Designing an antibody against a DinB-like protein

The starting design is an antibody Fv that sits across a largely helical face of its target, a DinB-like domain-containing protein from Chloroflexota.

Target sequence: MPTRDENLATVRRIRNDLTGLLEGMDYCLDWRDGENWCAREVLYHLVDTPEGGIGSVIAGVLDGTRDEITILPDANNMTPERMAADIDEVLAGPLTILQTAEDAIAAASDADFADKTAMAHLPHRDIHETRTAQAFIDGLERHWGEHLNQLRTIRETLGV

Starting design: VH: QVQLVQSGAEVKKPGASVKVSCKASGYTFTSYDMQWVRQAPGQGLEWMGEILIKEGIKEYTENFKDRVTMTRDTSTSTVYMELSSLRSEDTAVYYCAREDVLLLFPFFLDVWGQGTLVTVSS VL: DIQMTQSPSSLSASVGDRVTITCGASENVKGFLNWYQQKPGKAPKLLIYGADNLYDGVPSRFSGSGSGTDFTLTISSLQPEDFATYYCQNAFNMPETFGQGTKVEIK

Predicted complex (target, then binder):
Amino acid sequence: MPTRDENLATVRRIRNDLTGLLEGMDYCLDWRDGENWCAREVLYHLVDTPEGGIGSVIAGVLDGTRDEITILPDANNMTPERMAADIDEVLAGPLTILQTAEDAIAAASDADFADKTAMAHLPHRDIHETRTAQAFIDGLERHWGEHLNQLRTIRETLGV
Amino acid sequence: QVQLVQSGAEVKKPGASVKVSCKASGYTFTSYDMQWVRQAPGQGLEWMGEILIKEGIKEYTENFKDRVTMTRDTSTSTVYMELSSLRSEDTAVYYCAREDVLLLFPFFLDVWGQGTLVTVSS
Amino acid sequence: DIQMTQSPSSLSASVGDRVTITCGASENVKGFLNWYQQKPGKAPKLLIYGADNLYDGVPSRFSGSGSGTDFTLTISSLQPEDFATYYCQNAFNMPETFGQGTKVEIK
């Protein structure tokens, strides 16, 4: 079972990777390889999945204020404001989500990661399963890791 | 009902390319991803890569990244895998498999195509 | 890359036997491990996802356990239709590698 300090290290590593991958990308947010998502779409997908962001889910499970979450796929709602946002604005959402998760993990005991739970609903698959706070942190690591790899591929293709 | 139907068997010479199709039906194509897995005769399963159907992002293993291309056509609900510079050791059954998108939870391959035998011989 | 090592590579068993197959990961994959069954000439079939979740339609004699690096598939009472090859798969990160397989044969 990961300790509080191990979970903090995970979130901090994700933040460092994200900021590093977006360095120098301010003019490339909308570049896309054919039908693939651009960096802007990837980043707003992280903000929208799950609704309200994963940081508030982790925080609510750890502090006991949240005992249910519904997770829907495929969000990255592109409003005119989001399409016009500069790189600092585009990064603000993901960075706030990571800070929320970090603050919640910092306030928790090692036992909380296994002992705090919520019911996760995936209605498109009719899945309703209890998950620990640790499972949501592990899910953050896996899901954001996948999308950080997408950003890495975009960056490599552009030669940035 | 949910079904992946692959193109038929192929015989190729070394150095050629092969393009295998995988047509999906019975579900919302853009709500799931797709993986490709091959199996040489008498051998185990080898993961080749995946394509994220909605996002269009492709990820390949190191062994295949220089020779494989995965694409999708959302208008026909079809995924393609093209392998170039074929060698005799590429003789295998190639499977497409639907990856269930659970986002924050474990992924799994719940529906598989019937497989496409590709034989590479001189 | 995460290496997935199954043990044993093969086994012989009789109908009614309890069969246990292990899968070891070279790195922590959390609970993100899947099990598949494959019969000769057929595509694999999903049995267990996320280490211990039984996929719909899979008989209850199949179960999975483990987390981190050590995982187990158990068949509580082997049936004639269970003679097959079983594979584990890393589902935590890319590449989502498979174990080398465990062949279960009739004794």
């Amino acid at each position: 079972m990961p300790t509080r300090d191990e979970n903090l290290a995970t979130v901090r590593r994700i933040r460092n990777d994200l900021t590093g991958l977006l360095e120098g990308m301010d003019y490339c947010l909308d570049w896309r390889d054919g039908e693939n998502w651009c960096a802007r779409e990837v980043l707003y997908h992280l903000v929208d999945t799950p609704e309200g962001g994963i940081g508030s889910v982790i925080a609510g499970v750890l502090d006991g204020t949240r005992d249910e979450i519904t997770i829907l796929p495929d969000a990255n709602n592109m409003t005119p404001e989001r399409m016009a946002a500069d790189i600092d604005e585009v990064l603000a959402g993901p960075l706030t989500i990571l800070q929320t998760a970090e603050d919640a993990i910092a306030a928790a005991s090692d036992a909380d990661f296994a002992d705090k739970t919520a019911m996760a609903h995936l209605p498109h698959r009719d899945i309703h399963e209890t998950r620990t706070a640790q499972a949501f942190i592990d899910g953050l690591e896996r899901h954001w890791g996948e999308h950080l790899n997408q950003l890495r591929t975009i960056r490599e293709t552009l030669g940035v | 009902q949910v079904q992946l139907v692959q193109s038929g068997a192929e015989v190729k010479k070394p150095g050629a390319s092969v393009k295998v199709s995988c047509k999906a039906s019975g579900y919302t194509f853009t709500s799931y991803d797709m993986q490709w897995v091959r199996q040489a005769p008498g051998q185990g399963l080898e993961w080749m890569g995946e394509i994220l159907i909605k996002e269009g992002i492709k990820e390949y293993t190191e062994n295949f990244k220089d020779r494989v291309t995965m694409t999708r056509d959302t208008s026909t609900s079809t995924v393609y895998m093209e392998l170039s510079s074929l060698r005799s050791e590429d003789t295998a059954v190639y499977y497409c498999a639907r990856e269930d998108v659970l986002l924050l939870f474990p992924f799994f391959l719940d529906v598989w195509g019937q497989g496409t035998l590709v034989t590479v011989s001189s | 890359d995460i290496q997935m090592t199954q043990s044993p590579s093969s086994l012989s068993a009789s109908v009614g036997d309890r069969v246990t197959i292990t899968c070891g990961a070279s790195e922590n994959v959390k609970g993100f491990l899947n099990w598949y069954q494959q019969k000769p000439g057929k595509a694999p079939k999903l049995l267990i996802y996320g280490a211990d979740n039984l996929y719909d339609g899979v008989p209850s004699r199949f179960s999975g356990s483990g987390s981190g690096t050590d995982f187990t598939l158990t068949i509580s009472s082997l049936q004639p239709e269970d003679f097959a090859t079983y594979y584990c798969q890393n589902a935590f990160n890319m590449p989502e590698t498979f174990g080398q397989g465990t062949k279960v044969e009739i004794k």

Numbering runs sequentially along each chain. Antibody residues are labelled heavy or light, and all others belong to the target. In CDR-H3, heavy Leu102, Leu103, Leu104 and Phe105 cover a mostly nonpolar patch that includes Pro50, Ile54, Ile71 and Leu122. CDR-H2 lies against Trp37, heavy Tyr32 and Asp100 hold Arg125, and the light chain meets the helix carrying Asp138, Glu141 and Arg142. All structures and outcomes here come from computation, with nothing measured at the bench.

Trial 1, heavy Glu55Gln/Phe105Leu, leaves computed binding about level with the starting design. In CDR-H2, heavy Gln55 still rests on Trp37 but lacks the glutamate's backbone hydrogen bond to it and its contact with His147. Heavy Leu105 touches Ile71, Leu122 and Arg131 as the ring did, missing Ala120, so a smaller nonpolar side chain seems adequate. Neither change is kept.

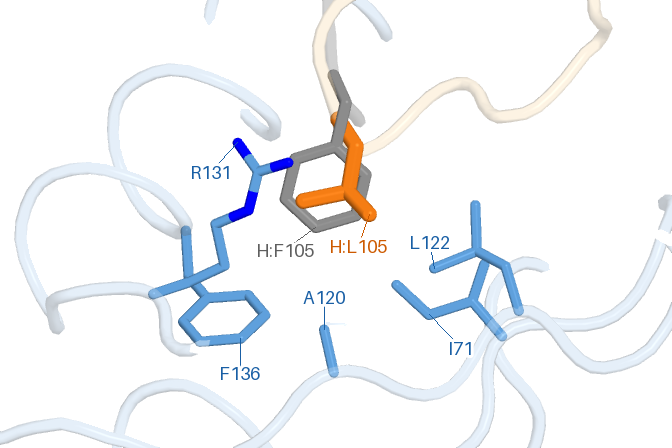
Heavy Phe105Leu near Ile71, Ala120, Leu122 and Arg131, with the old side chain gray, the new one orange and target residues blue. The close-ups each come from a single predicted structure, whose polar contacts are dashed; the discussion ignores those that don't recur across predictions.

Trial 2, heavy Leu103Phe/light Tyr49Phe, gives a poorer predicted binder and is set aside. Heavy Phe103 extends the leucine's contacts to Pro50, Ile54 and His143 but loses a backbone hydrogen bond to Arg142. In the framework, light Phe49 touches Ile127 and has no hydroxyl to hydrogen-bond with Glu129. The lost polar contacts may outweigh the added packing, though either change could be responsible.

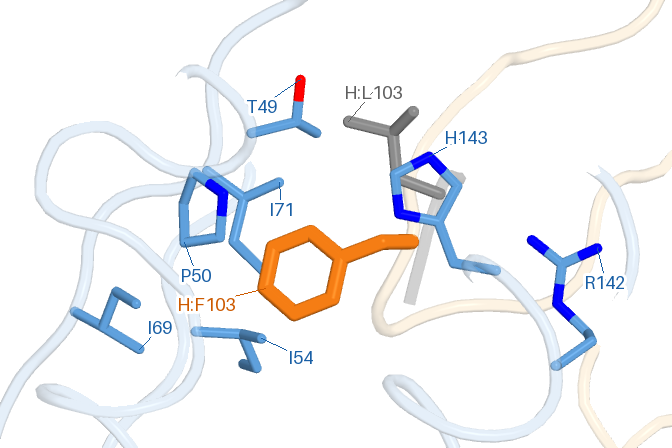
Heavy Leu103Phe among Thr49, Pro50, Ile54, Ile71, Arg142 and His143.

In trial 3, heavy Leu102Lys/light Tyr55Gln makes little difference to predicted binding. Heavy Lys102 trades the leucine's contact with Leu122 for a salt bridge to Glu146, but also brings positive charge near Arg142, and these effects may cancel. Light position 55, in CDR-L2, has no lasting hold on the target either way. The starting design remains the best design so far.

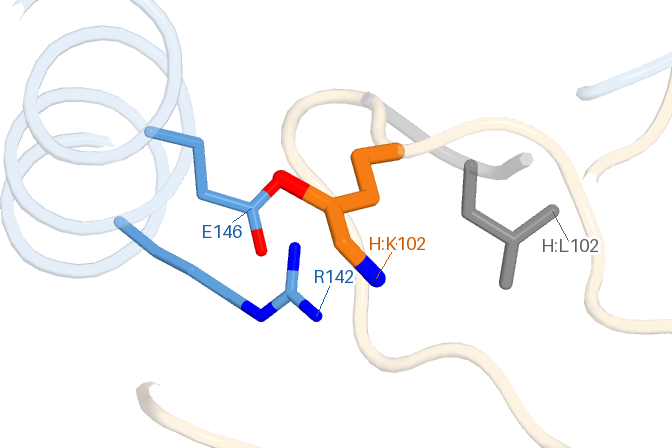
Heavy Leu102Lys beside Arg142 and Glu146, with the old binder overlaid on the new pose.

With heavy Asp100Tyr alone, in trial 4, computed binding goes down. The aspartate formed a salt bridge with Arg125, whereas the tyrosine lies against Leu122, His124 and Arg125 and hydrogen-bonds to His124. Heavy Leu104 also slips off Pro50 and Gly139. A neutral ring apparently cannot replace the charge pair, even with new bonds from the light chain to Arg142, and the aspartate stays.

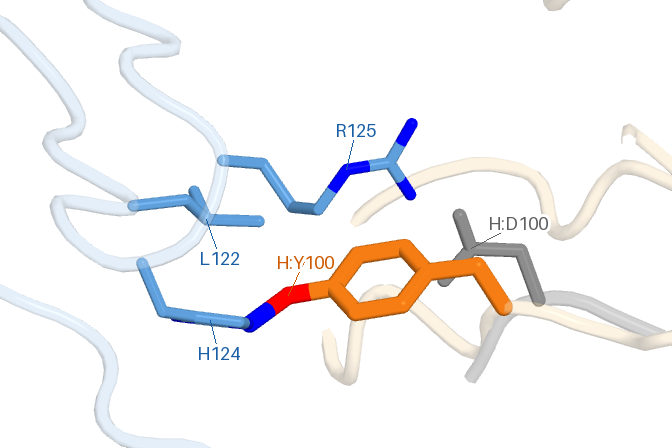
Heavy Asp100Tyr next to Leu122, His124 and Arg125.

Trial 5, heavy Ser31Asp/Leu103Tyr, yields a better predicted binder. In CDR-H1, heavy Asp31 reaches Pro73, where the serine made no consistent contact. Heavy Tyr103 keeps Thr49 and Ile71 and adds Pro50 and His143. Its backbone no longer bonds to Arg142, but that of light Ala91 now does. Broader coverage may explain the gain, though the credit cannot be divided. Both changes enter the best design so far.

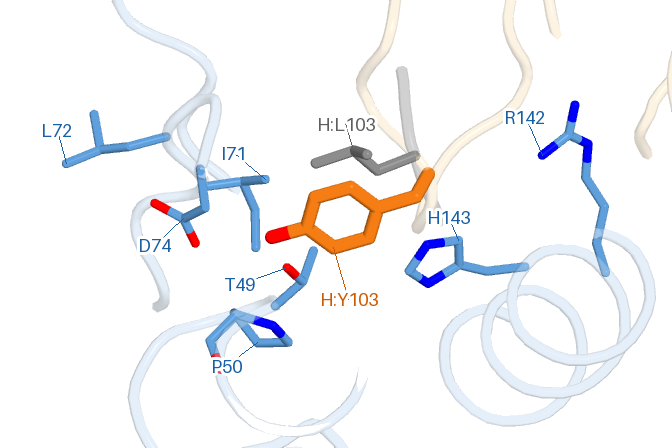
Heavy Leu103Tyr among Thr49, Pro50, Ile71, Arg142 and His143.

Trial 6, heavy Leu104Met/light Phe32Ser, is less likely to bind, by the model, and is dropped. Heavy Met104 retains the leucine's contacts with Pro50, Ile54 and Ile71 and adds Phe136. In CDR-L1, light Phe32 lay against Asp138 and Arg142, and the small serine holds neither. That missing surface is the likelier cause.

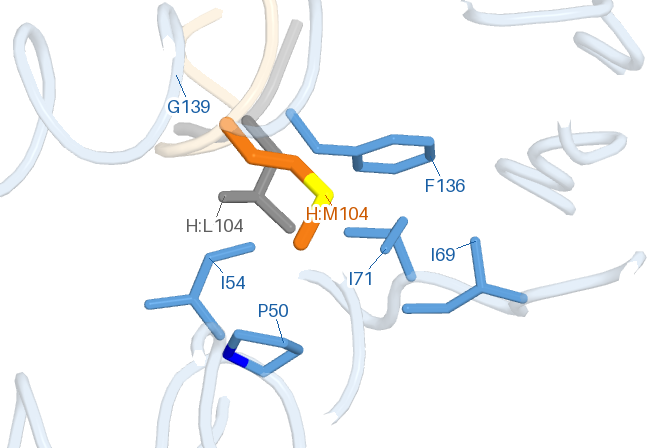
Heavy Leu104Met near Pro50, Ile54, Ile71 and Phe136.

In trial 7, light Phe32Val by itself sends computed binding sharply down. Valine also loses Asp138 and Arg142, and a new salt bridge from light Lys30 to Asp138 does not compensate. With both a polar and a nonpolar small residue losing contact, the site seems to need the reach and flat face of a ring, which suits packing against arginine. The phenylalanine stays.

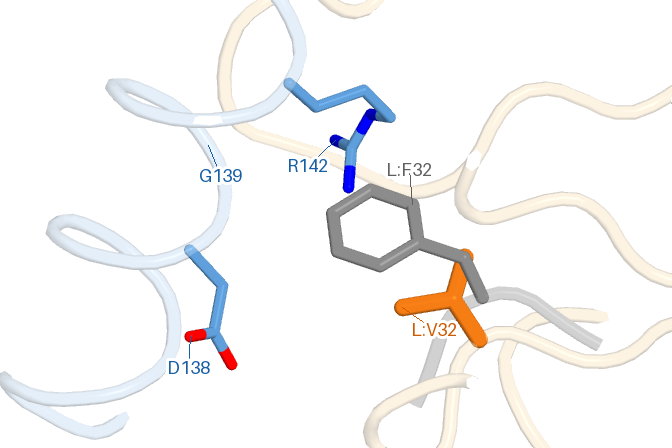
Light Phe32Val facing Asp138, Gly139 and Arg142.

Computed binding goes up in trial 8, with heavy Ile57His/light Asn53Arg. In CDR-H2, heavy His57 keeps the isoleucine's contact with Gln150 and adds Thr153, both polar neighbours. In CDR-L2, light Asn53 only grazed the target, while the longer arginine forms a salt bridge with Glu129 and a hydrogen bond to the Thr130 backbone, despite the like charge of nearby Arg131. Either change may supply the gain, and both join the best design so far.

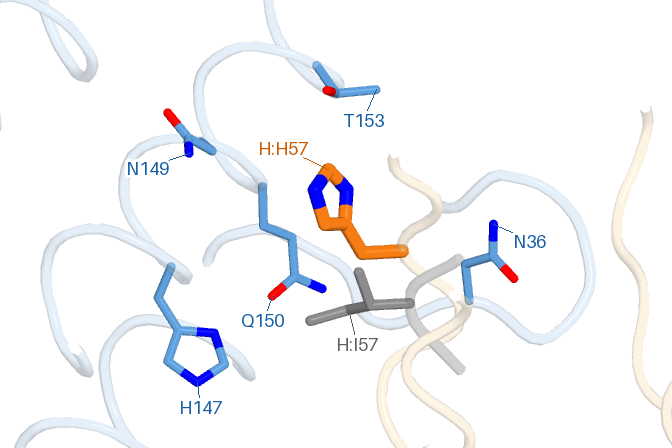
Heavy Ile57His near His147, Gln150 and Thr153.

Trial 9, heavy Glu99Tyr/light Phe92Tyr, produces a poorer predicted binder. Heavy Glu99, in CDR-H3, formed a salt bridge with Arg142, and its replacement finds no regular partner. In CDR-L3, light Tyr92 hydrogen-bonds to Glu141 but gives up the phenylalanine's packing and backbone bond with Arg142. Both changes loosen the hold on that arginine, which probably explains the drop, and neither is kept.

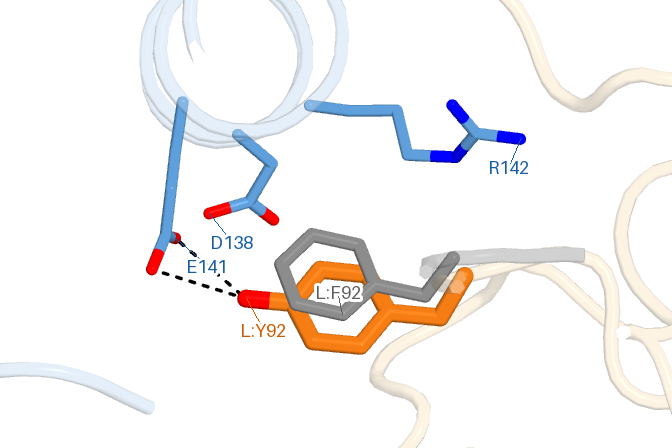
Light Phe92Tyr beside Asp138, Glu141 and Arg142.

Trial 10, heavy Gly56Pro/light Glu96Asn, is about as likely to bind, by the model, and is not adopted. Heavy Pro56, like the glycine, only skims the loop around Asn36, while its neighbour heavy Glu55 loses the backbone bond to Trp37. In CDR-L3, light Asn96 gives up a salt bridge with Arg142. Heavy Tyr103 gains Pro50 and Ile71, but the contacts do not clearly explain why the losses cost so little.

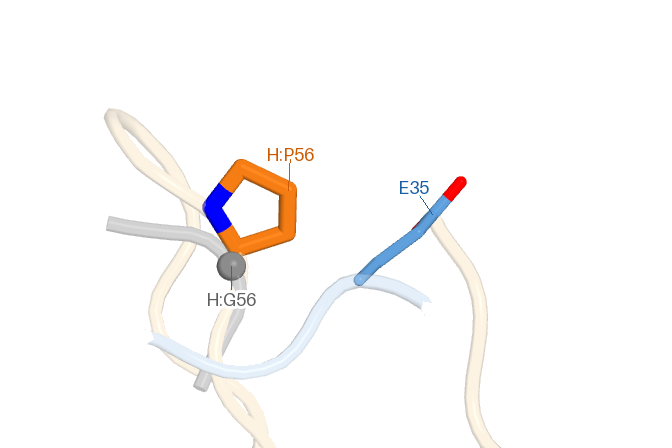
Heavy Gly56Pro near Glu35, with the old binder overlaid on the new pose.

In trial 11, heavy Tyr103Phe leaves predicted binding essentially unchanged. In the best design so far, the tyrosine touches His45 and hydrogen-bonds to Asp74. Phenylalanine loses both, keeps Thr49 and His143, and picks up Ile71. The hydroxyl therefore looks dispensable, which hints that the light chain change mattered in trial 2. The tyrosine is retained.

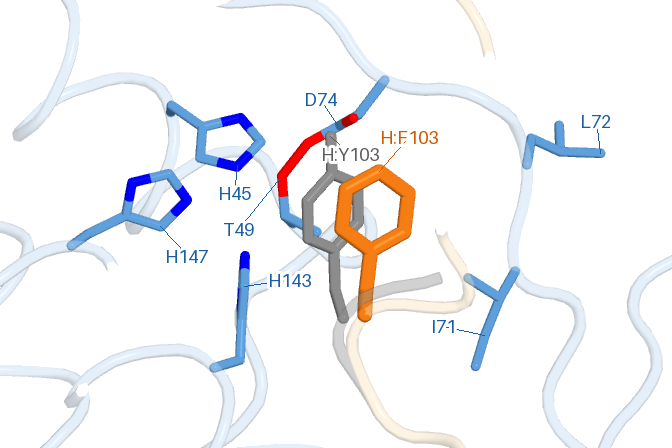
Heavy Tyr103Phe among His45, Thr49, Ile71, Asp74 and His143.

Computed binding holds steady in trial 12, with heavy Lys54Ser/Asp110Glu. Heavy Ser54 preserves the lysine's packing and backbone bond with Trp37 but loses its salt bridge to Asp74. At the base of CDR-H3, heavy Glu110 is long enough to pair with Arg125, which the aspartate hardly reached. One charge pair may simply replace another, and neither change is carried forward.

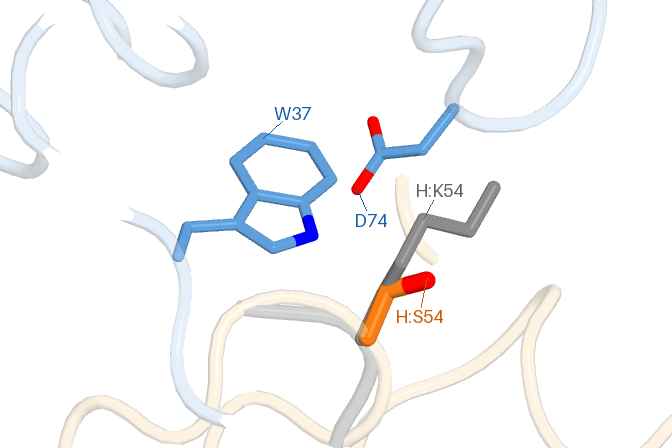
Heavy Lys54Ser beside Trp37 and Asp74.

Trial 13, heavy Gly56Trp/Tyr103Asn, is neither a better nor a poorer predicted binder and is not kept. Even the bulky heavy Trp56 only brushes Asn36, as the glycine did. Heavy Asn103 loses His45 and Asp74 but stays on Thr49 and His143 and hydrogen-bonds to the latter. This partly polar site appears not to require a ring.

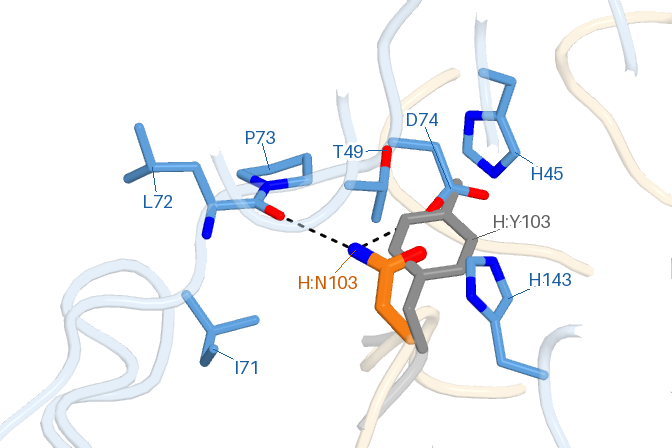
Heavy Tyr103Asn among His45, Thr49, Asp74 and His143.

Trial 14, heavy Phe107Tyr, is more likely to bind, by the model. In the best design so far, this CDR-H3 phenylalanine makes only glancing contact with Arg142 and Glu146, whereas the tyrosine settles against Arg142. Heavy Tyr103 also gains Ile71, and heavy Leu104 gains Phe136. A ring with a polar tip may suit these charged surroundings and help seat the loop. The change is carried forward.

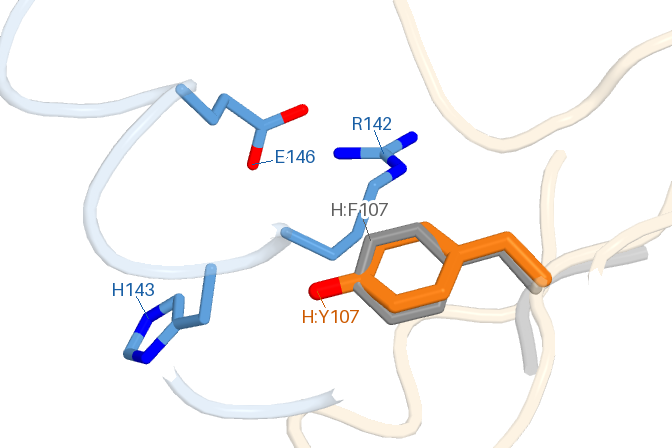
Heavy Phe107Tyr next to Arg142, His143 and Glu146.

With heavy Tyr32Ile, in trial 15, computed binding stays about where it was. The CDR-H1 tyrosine leaned on Arg125 and hydrogen-bonded to it, and isoleucine does neither. Heavy Tyr107 gains a hydrogen bond to Glu146, which may offset the loss. The change is not adopted.

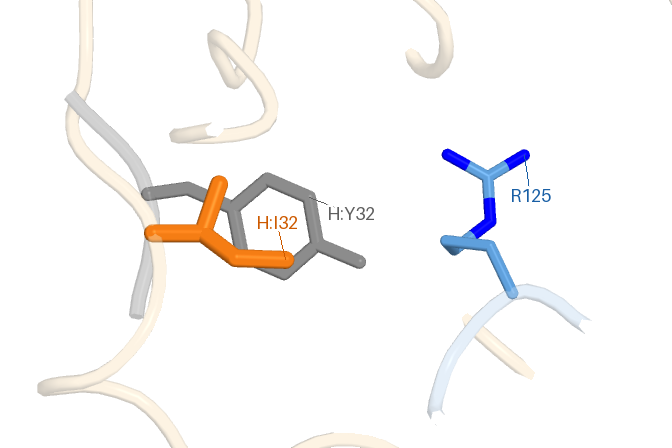
Heavy Tyr32Ile facing Arg125.

The best design overall is that of trial 14, carrying heavy Ser31Asp/Ile57His/Leu103Tyr/Phe107Tyr and light Asn53Arg. It is a far better predicted binder than the start, and its interface is modelled with confidence.

Final design: VH: QVQLVQSGAEVKKPGASVKVSCKASGYTFTDYDMQWVRQAPGQGLEWMGEILIKEGHKEYTENFKDRVTMTRDTSTSTVYMELSSLRSEDTAVYYCAREDVLYLFPYFLDVWGQGTLVTVSS VL: DIQMTQSPSSLSASVGDRVTITCGASENVKGFLNWYQQKPGKAPKLLIYGADRLYDGVPSRFSGSGSGTDFTLTISSLQPEDFATYYCQNAFNMPETFGQGTKVEIK

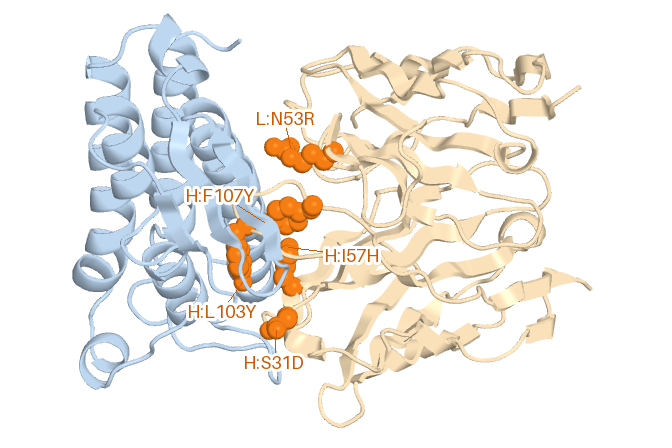
The whole final complex, with the target pale blue, the binder pale orange and side chains that differ from the start as orange spheres.

The predictions favor a binder that surrounds Arg142, with aromatic rings at light 32, light 92 and heavy 107, the last preferably tyrosine, and an acid at heavy 99. They also favor aspartate at heavy 100 against Arg125, and nonpolar side chains at heavy 104 and 105, the former covering Pro50, Ile54 and Ile71. Arginine at light 53 facing Glu129 and histidine at heavy 57 facing Gln150 are favored as a pair, as are aspartate at heavy 31 and tyrosine at heavy 103. Heavy 103 also accepts phenylalanine or asparagine while contact with Thr49 and His143 remains, and heavy 32 and 56 look tolerant.

The clearest thing to avoid, by the model, is a small side chain at light 32. Replacing the acids at heavy 99 or 100 with tyrosine and removing the hydroxyl of light Tyr49 also accompany lower computed binding, though only the heavy 100 change is tested alone.